Reshaping an antibody interface on polynucleotide kinase

The target was polynucleotide kinase, possibly a single domain of it, with this sequence: MKKHKTIFCDIDGTIFKYRKFETYKTTDPEVTDMARERLIDWRNRGHMIILTTARPEDYRAHTIKELASNGIPYDRLIMGIERGPRYLINDMDPGKPGIRAFAFNLNRDEGMSKVIIKEED

The starting binder was an antibody Fv, its heavy and light chains each numbered sequentially: VH: QVQLVQSGAEVKKPGASVKLSCKASGYSFTVHSIHWVRQAPGQSLEWLGWIKPESGKTQYSQKFQDRVTITRDTSARTSYMELSSLRSGDTAVYFCARGFNEEDVLGFAYWGKGTLVTVSS VL: DIQMTQSPDSLAVSLGERATINCKSSQSLFHKKLDVNLLAWYQQKPGQPPKVLIYWASKRESGVPDRFSASGSGTDFTLTISSLQAADVAVYYCHQSLQKPDTFGQGTKVEIK

The predicted pose of the binder on its target:
């Protein structure tokens, strides 16, 4: 457990290509480049995956179906968060070197091929 | 990787109690419910109950509700199942199991190896 | 409680031939919000815990060979092994998770003829 990290990952525009909100229930999602492969690899390395989304809570069942149907692994799904910037605020452990808060800003729909999570921490 | 490590085999006399353990590793213990399922020799699987480790909330099969208690110790990342007033019909392998994610709607993805409990006079 | 009944109890099939296992529930397993049936299939070999093959009645779990497929809805469900291999000798269980307590079929033992 000491080597395992917590990964917060957005859904729309990051895992699934962006769609207009009003079309979610009438269209199928398209997985972005390497998104499935990255999440599977991170889960296989024992990392905890928390998916976060601005999708409202009453879309939970629909969202679960899309994720499972497309083979997207996760541990927890947090819905109904605000649109706009997401801040991760963490202390630094004075007894251990290294950064404890990381952020990756991807272009919409770019996929996750450039997202690298180092094992040695 | 997710592991559920169960305690060793038990031999008990009728009327006794048994308390089995299931130690979890490789994931965030509090996120995922733990289910307890047993299998008598040559018989099918029988669900006993589950616990949500975060809250300690349980639900039991009505058949076992008078005799089963499921608990957890969050700091030890361990769930316990106690079965009282044992009888020969309680001889079985007892499994703990976990679903794929917190939603718990995709079946049981991870299983312990099981603990054999033998009740004999 | 939802009763789960499998047929047949045992099945002997020649290598490379089709094996078909049926599961019937005493009431519908359809979950309205998810729009799926909460029915899973497991494979269990001697001395091992069950291994999930299929969830939502028809969705194959990652890493499960293509020869395993499943279908059905409501109360009637089927697991098919299209070309039986030696590694498929096991007992197979259906499992409903729509209503607590979870319940399992009695199992179907699959053997090589």
């Amino acid at each position: 457990m000491k080597k395992h990290k917590t990964i917060f990952c957005d859904i729309d525009g990051t895992i699934f290509k962006y769609r207009k909100f009003e079309t979610y229930k009438t269209t199928d999602p398209e997985v972005t480049d390497m998104a499935r492969e990255r999440l599977i690899d991170w889960r296989n390395r024992g990392h905890m995956i928390i998916l976060t989304t601005a999708r409202p809570e009453d879309y939970r069942a629909h969202t679960i179906k899309e994720l499972a149907s497309n083979g997207i692994p996760y541990d927890r799904l947090i819905m109904g968060i605000e649109r706009g910037p997401r801040y991760l605020i963490n202390d630094m452990d004075p007894g251990k070197p290294g950064i404890r808060a990381f952020a990756f800003n991807l272009n919409r729909d770019e996929g996750m091929s450039k997202v690298i999570i180092k094992e040695e921490d | 990787q997710v592991q559920l490590v169960q305690s060793g085999a038990e031999v008990k006399k009728p009327g006794a109690s048994v308390k089995l353990s299931c130690k979890a590793s490789g994931y965030s213990f509090t996120v995922h419910s733990i289910h307890w399922v047993r299998q008598a020799p040559g018989q099918s699987l029988e669900w006993l109950g589950w616990i949500k480790p975060e809250s300690g909330k349980t639900q039991y099969s009505q058949k076992f509700q008078d005799r089963v208690t499921i608990t957890r110790d969050t700091s030890a990342r361990t769930s316990y199942m106690e079965l009282s007033s044992l009888r020969s019909g309680d001889t079985a392998v007892y499994f703990c199991a976990r679903g794929f994610n917190e939603e718990d709607v995709l079946g049981f993805a991870y299983w312990g190896k099981g603990t054999l409990v033998t009740v004999s006079s | 409680d939802i009763q789960m009944t499998q047929s047949p109890d045992s099945l002997a099939v020649s290598l490379g031939e089709r094996a078909t296992i049926n599961c019937k529930s005493s009431q519908s397993l359809f979950h309205k919000k998810l729009d799926v049936n909460l029915l899973a299939w497991y494979q269990q070999k001697p001395g091992q815990p069950p291994k999930v093959l299929i969830y939502w009645a028809s969705k194959r779990e990652s890493g499960v060979p293509d020869r395993f497929s499943a279908s059905g809805s409501g109360t009637d469900f089927t697991l098919t092994i299209s070309s039986l291999q030696a590694a498929d000798v096991a007992v197979y269980y259906c499992h409903q998770s729509l209503q607590k307590p979870d319940t399992f079929g009695q199992g179907t033992k699959v053997e090589i003829k």

The site combined helices, strands and loops. The heavy chain faced the target's Met48, Arg60 and the stretch from Tyr74 to Leu77, while the light chain lay along a target helix carrying Ala61, Ile64, Lys65, Ala68 and Ser69. Every structure here was computed, and every verdict on binding was inferred from those models without measurement. Each step was compared with the reference, meaning the best design up to then.

The first step put aspartate in place of light Lys33 and glutamate in place of light Asp35, both in CDR-L1, and the calculation favored it. Position 33 only grazed the target's Ala61, before and after. Glu35 kept the salt bridge to the target's Lys65 and packed against that residue, giving up a backbone hydrogen bond. Elsewhere, heavy Arg98 no longer sat close to the like charge of the target's Arg43. A more negative loop plausibly suited the nearby lysine, though neither mutation could be credited alone. Both entered the reference.

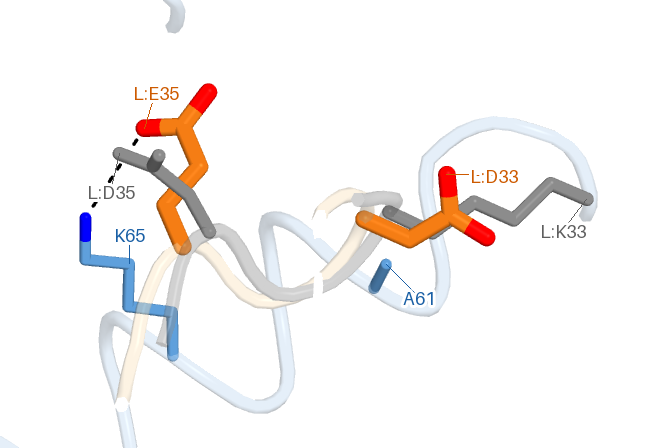
Light Lys33 to aspartate and Asp35 to glutamate beside Ala61 and Lys65, with old side chains gray, new ones orange and target residues blue. Here and below, any dashes link polar atoms that lie close in one sampled model; the text goes by what most predictions agree on, which may be fewer bonds.

Leucine in place of heavy Asn101, in CDR-H3, brought a large predicted loss. The asparagine had packed against the target's Tyr74 and Asp75, whereas the variant could not be placed reliably on the target. Leucine is similar in size but has no polar amide, which may have mattered beside a charged aspartate. Asn101 stayed.

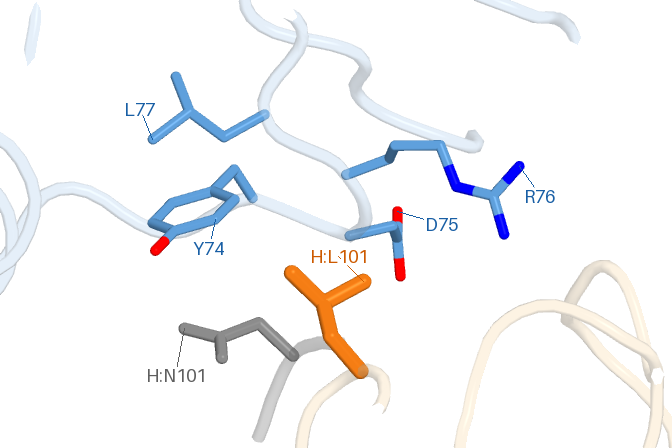
Heavy Asn101 to leucine, laid onto the earlier pose, with target residues Tyr74 through Leu77.

Aspartate in place of heavy Glu103, in the same loop, ranked better. Like the glutamate, it formed a salt bridge with the target's Arg60 and packed on Ile64 and Tyr74, but it also made a hydrogen bond to that tyrosine. Neighboring heavy Glu102 gained a salt bridge to Arg60 as well. Shortening the acid by one carbon apparently let the polar groups fit together more neatly, and Asp103 joined the reference.

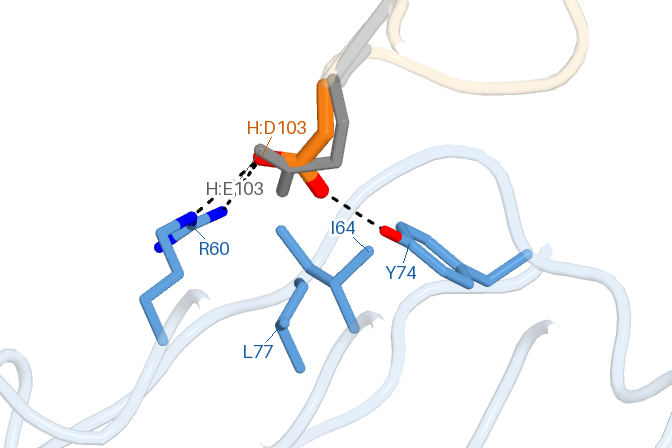
Heavy Glu103 to aspartate among the target's Arg60, Ile64, Tyr74 and Leu77.

With tyrosine in place of light Leu34, in CDR-L1, the predicted effect was strongly negative. Leucine had rested on the target's Ala61 and Ile64, a natural match between aliphatic side chains. The variant gave no trustworthy model of the complex, so it was only an inference that a larger, hydroxyl-bearing ring suited this patch less well. The leucine was retained.

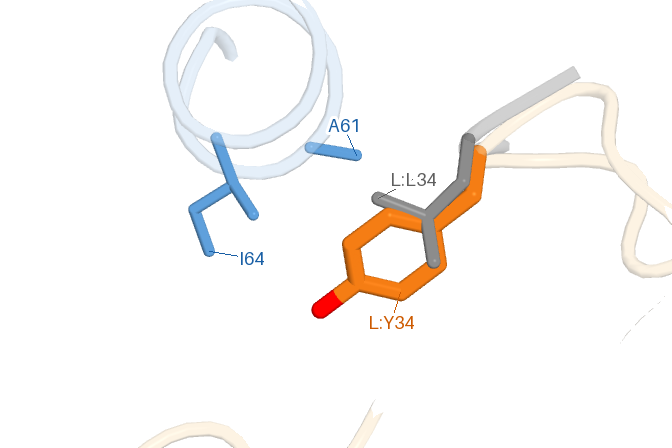
Light Leu34 to tyrosine near the target's Ala61 and Ile64.

Another step combined tyrosine in place of heavy His32, in CDR-H1, with tyrosine again in place of light Leu34, and it ranked far worse. Both tyrosines kept their predecessors' contacts: heavy Tyr32 packed on and hydrogen-bonded to the target's Asp75, and light Tyr34 lay on Ala61 and Ile64. However, heavy Asn101 lost its packing on Asp75, and heavy Asp103 its packing on Tyr74. Heavy Phe100 gained a backbone hydrogen bond with the target's Arg43, but heavy Arg98 again approached that positive charge. The rings may have unsettled CDR-H3 from a distance, and the light mutation had already fared badly by itself. Neither was adopted.

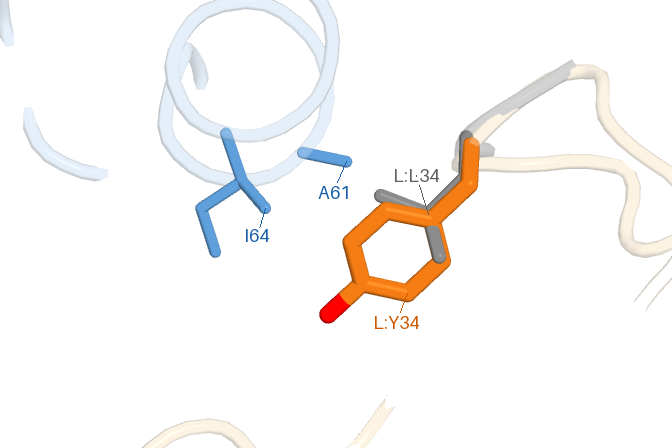
Light Leu34 to tyrosine in the paired variant, with the target's Ala61 and Ile64.

Aspartate in place of heavy Glu54, in CDR-H2, together with glycine in place of heavy Val105, in CDR-H3, was disfavored by the calculation. Glu54 had formed a salt bridge with the target's Arg76, and Val105 had just brushed Ile64; neither replacement held a lasting contact. The binder shifted, bringing heavy Phe100 against the target's Arg43 and Gly71, and heavy Arg98 near Arg43. Heavy His32 and Asn101 stopped packing on Asp75, and heavy Glu102 lost its bridge to Arg60. The shorter acid may have lacked reach, or glycine may have loosened the loop. The reference stood.

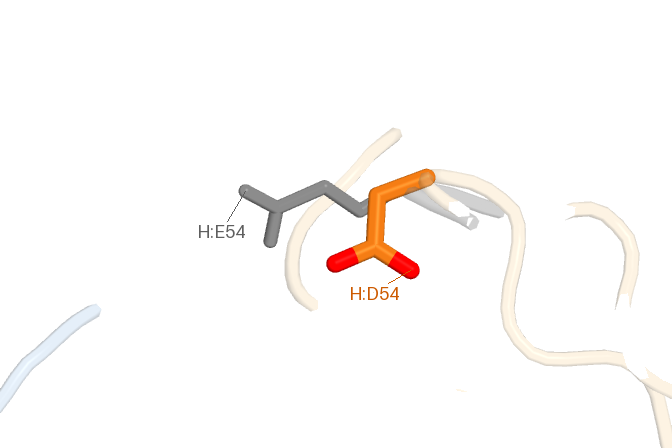
Heavy Glu54 to aspartate, with the old binder laid onto the new pose and no target residue near enough to draw.

Histidines in place of heavy Glu54 and heavy Arg98, the latter at the base of CDR-H3, were predicted to diminish binding sharply. The glutamate had paired with the target's Arg76, while the arginine had only skimmed Asp75. No dependable binding position emerged. Histidine cannot supply the negative charge for that salt bridge, but replacing Arg98 might also have disturbed the loop's support. Both mutations were dropped.

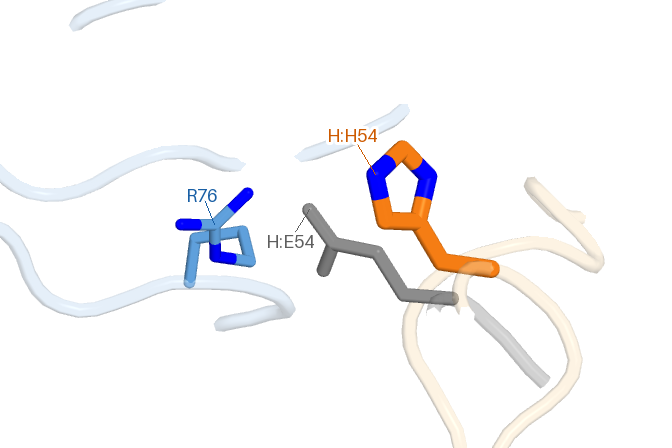
Heavy Glu54 to histidine beside the target's Arg76.

Lysine in place of heavy Glu54, with histidine in place of heavy Asn101, gave a large predicted loss. The model was too uncertain to show new contacts. Lysine would put a positive charge where an acid had met the target's Arg76, and histidine would bring a ring where a small amide had lain against Tyr74 and Asp75. Either could have been responsible, and neither was kept.

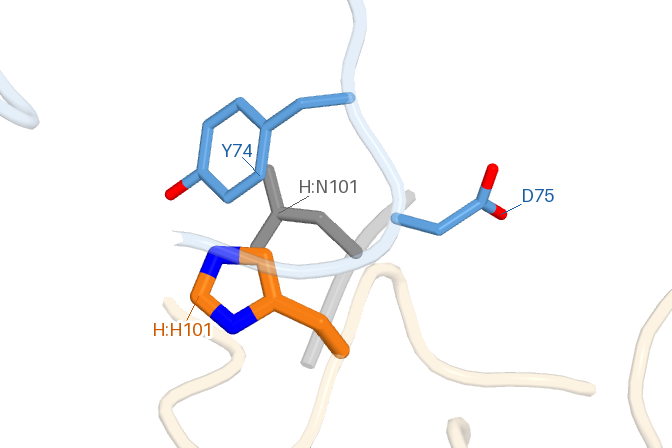
Heavy Asn101 to histidine, laid onto the earlier pose, near the target's Tyr74 and Asp75.

Within CDR-H3, leucine in place of heavy Phe100 and arginine in place of heavy Asp103 were strongly disfavored by the calculation. Phe100 had made only glancing contact with the target's Tyr74, whereas Asp103 had engaged Arg60, Ile64 and Tyr74. The variant's placement remained unresolved. An arginine facing Arg60 suggested repulsion, though the loss of the phenyl ring could have contributed. The reference was unchanged.

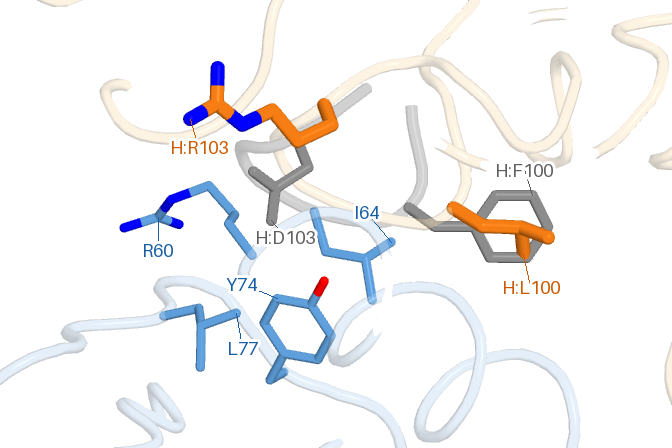
Heavy Asp103 to arginine and Phe100 to leucine, with the target's Arg60, Ile64, Tyr74 and Leu77.

Serine in place of light Val36, in CDR-L1, was predicted to boost binding. The valine had packed on the target's Lys65, and the serine made no persistent contact, but light Tyr55, in the framework, now packed on Ala68. A smaller side chain may have let the light chain settle against the helix, although the contacts explained the gain only in part. Ser36 was carried forward.

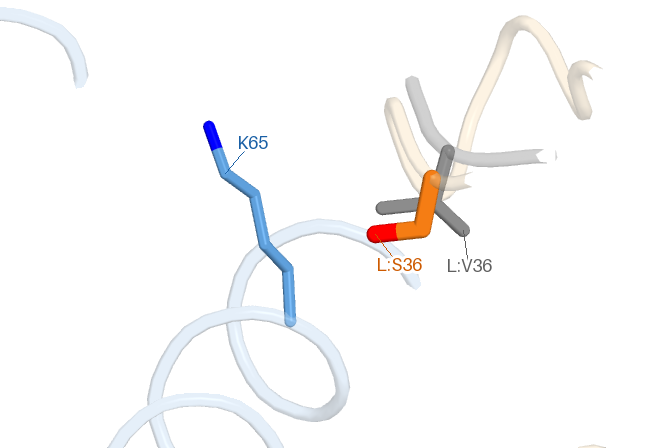
Light Val36 to serine next to the target's Lys65.

Tryptophan in place of heavy Val31, in CDR-H1, ranked worse. Valine had packed on the target's Asp75 and Arg76. The large ring kept Arg76 and reached Met48 and Ile50, but it left Asp75. The extra hydrophobic contact apparently did not make up for the compact fit of valine, which remained.

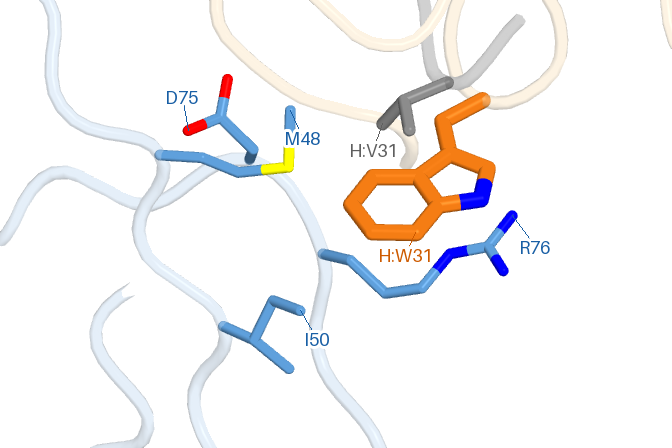
Heavy Val31 to tryptophan among the target's Met48, Ile50, Asp75 and Arg76.

For tyrosine in place of heavy His32, now by itself, the predicted effect was negative. It preserved both the hydrogen bond and the packing with the target's Asp75. Yet heavy Val31 lost contact with Asp75, and heavy Glu54 lost its salt bridge to Arg76. As in the earlier pairing, the larger ring seemed to keep its own contacts at the expense of others. His32 stayed.

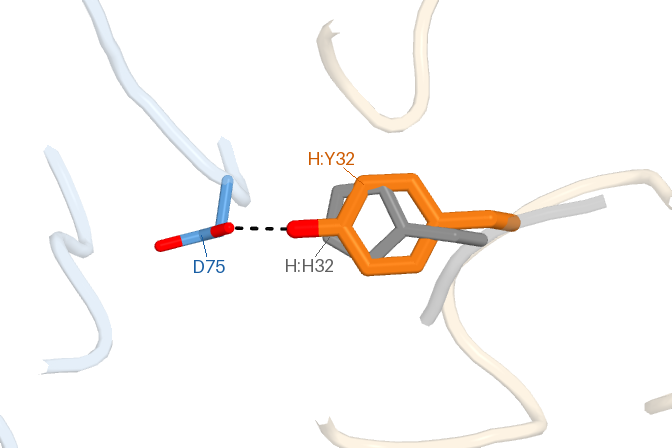
Heavy His32 to tyrosine beside the target's Asp75.

Aspartate in place of heavy Asn101 was predicted to diminish binding greatly. The asparagine's packing on the target's Tyr74 and Asp75 gave way to a complex that could not be modelled with confidence. Aspartate has nearly the same shape, but would set a negative charge beside Asp75. Taken with the leucine result, this suggested a need for a neutral yet polar side chain, so the asparagine was retained.

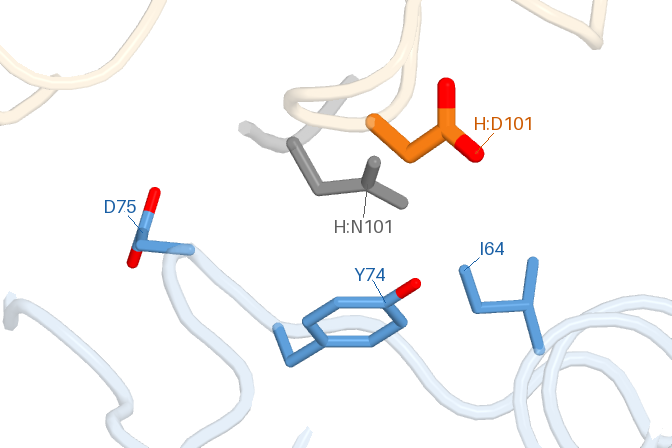
Heavy Asn101 to aspartate near the target's Ile64, Tyr74 and Asp75.

Lysine in place of heavy Ser28, in CDR-H1, ranked about the same. Both residues packed on the target's Met48, and the added charge found no partner, which suggested a tolerant position. The reference kept its serine.

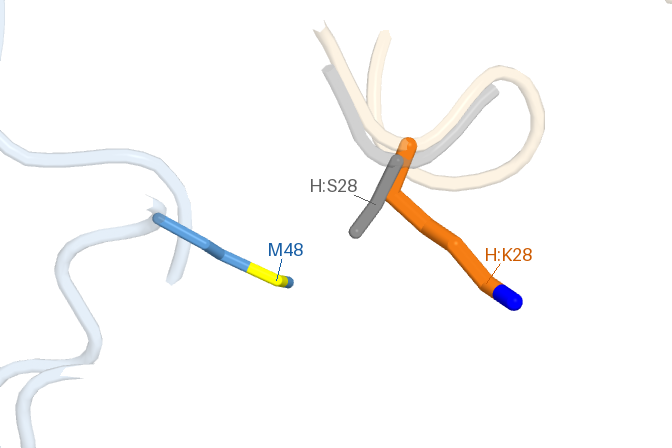
Heavy Ser28 to lysine against the target's Met48.

The best design overall carried heavy Asp103 and light Asp33, Glu35 and Ser36. It ranked far better than the start, and its interface was predicted with confidence. In that model, light Glu61 also formed a salt bridge with the target's Arg43, and light Ser62 packed on Ile40.

Its sequence was: VH: QVQLVQSGAEVKKPGASVKLSCKASGYSFTVHSIHWVRQAPGQSLEWLGWIKPESGKTQYSQKFQDRVTITRDTSARTSYMELSSLRSGDTAVYFCARGFNEDDVLGFAYWGKGTLVTVSS VL: DIQMTQSPDSLAVSLGERATINCKSSQSLFHKDLESNLLAWYQQKPGQPPKVLIYWASKRESGVPDRFSASGSGTDFTLTISSLQAADVAVYYCHQSLQKPDTFGQGTKVEIK

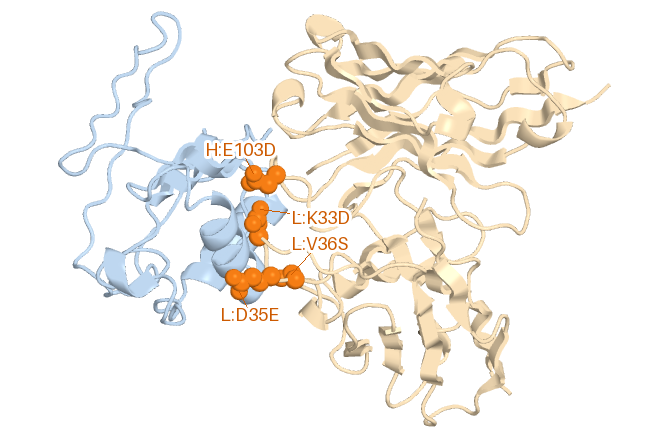
The whole final complex, with the target pale blue, the binder pale orange and side chains that differ from the start as orange spheres.

What the predictions favored against this target was a set of acids facing its basic residues. Heavy Asp103 met Arg60 and Tyr74, and was preferred to glutamate. Heavy Glu102 bridged Arg60 and Arg76 while hydrogen-bonding to the backbone of Asp75 and Leu77. Light Glu35 met Lys65, and heavy Glu54 met Arg76, though neither position was changed alone.

Around the target's Tyr74 and Asp75, the calculations preferred modest side chains: a neutral amide at heavy 101, histidine at heavy 32 and valine at heavy 31. Along the helix they favored leucine at light 34 and a small serine at light 36, with light Tyr55, light Trp56 and heavy Leu106 covering Ala68. They argued against bigger aromatic rings at heavy 31, heavy 32 and light 34, against leucine or an acid at heavy 101, and, on the evidence of paired mutations, against positive charges facing the target's arginines.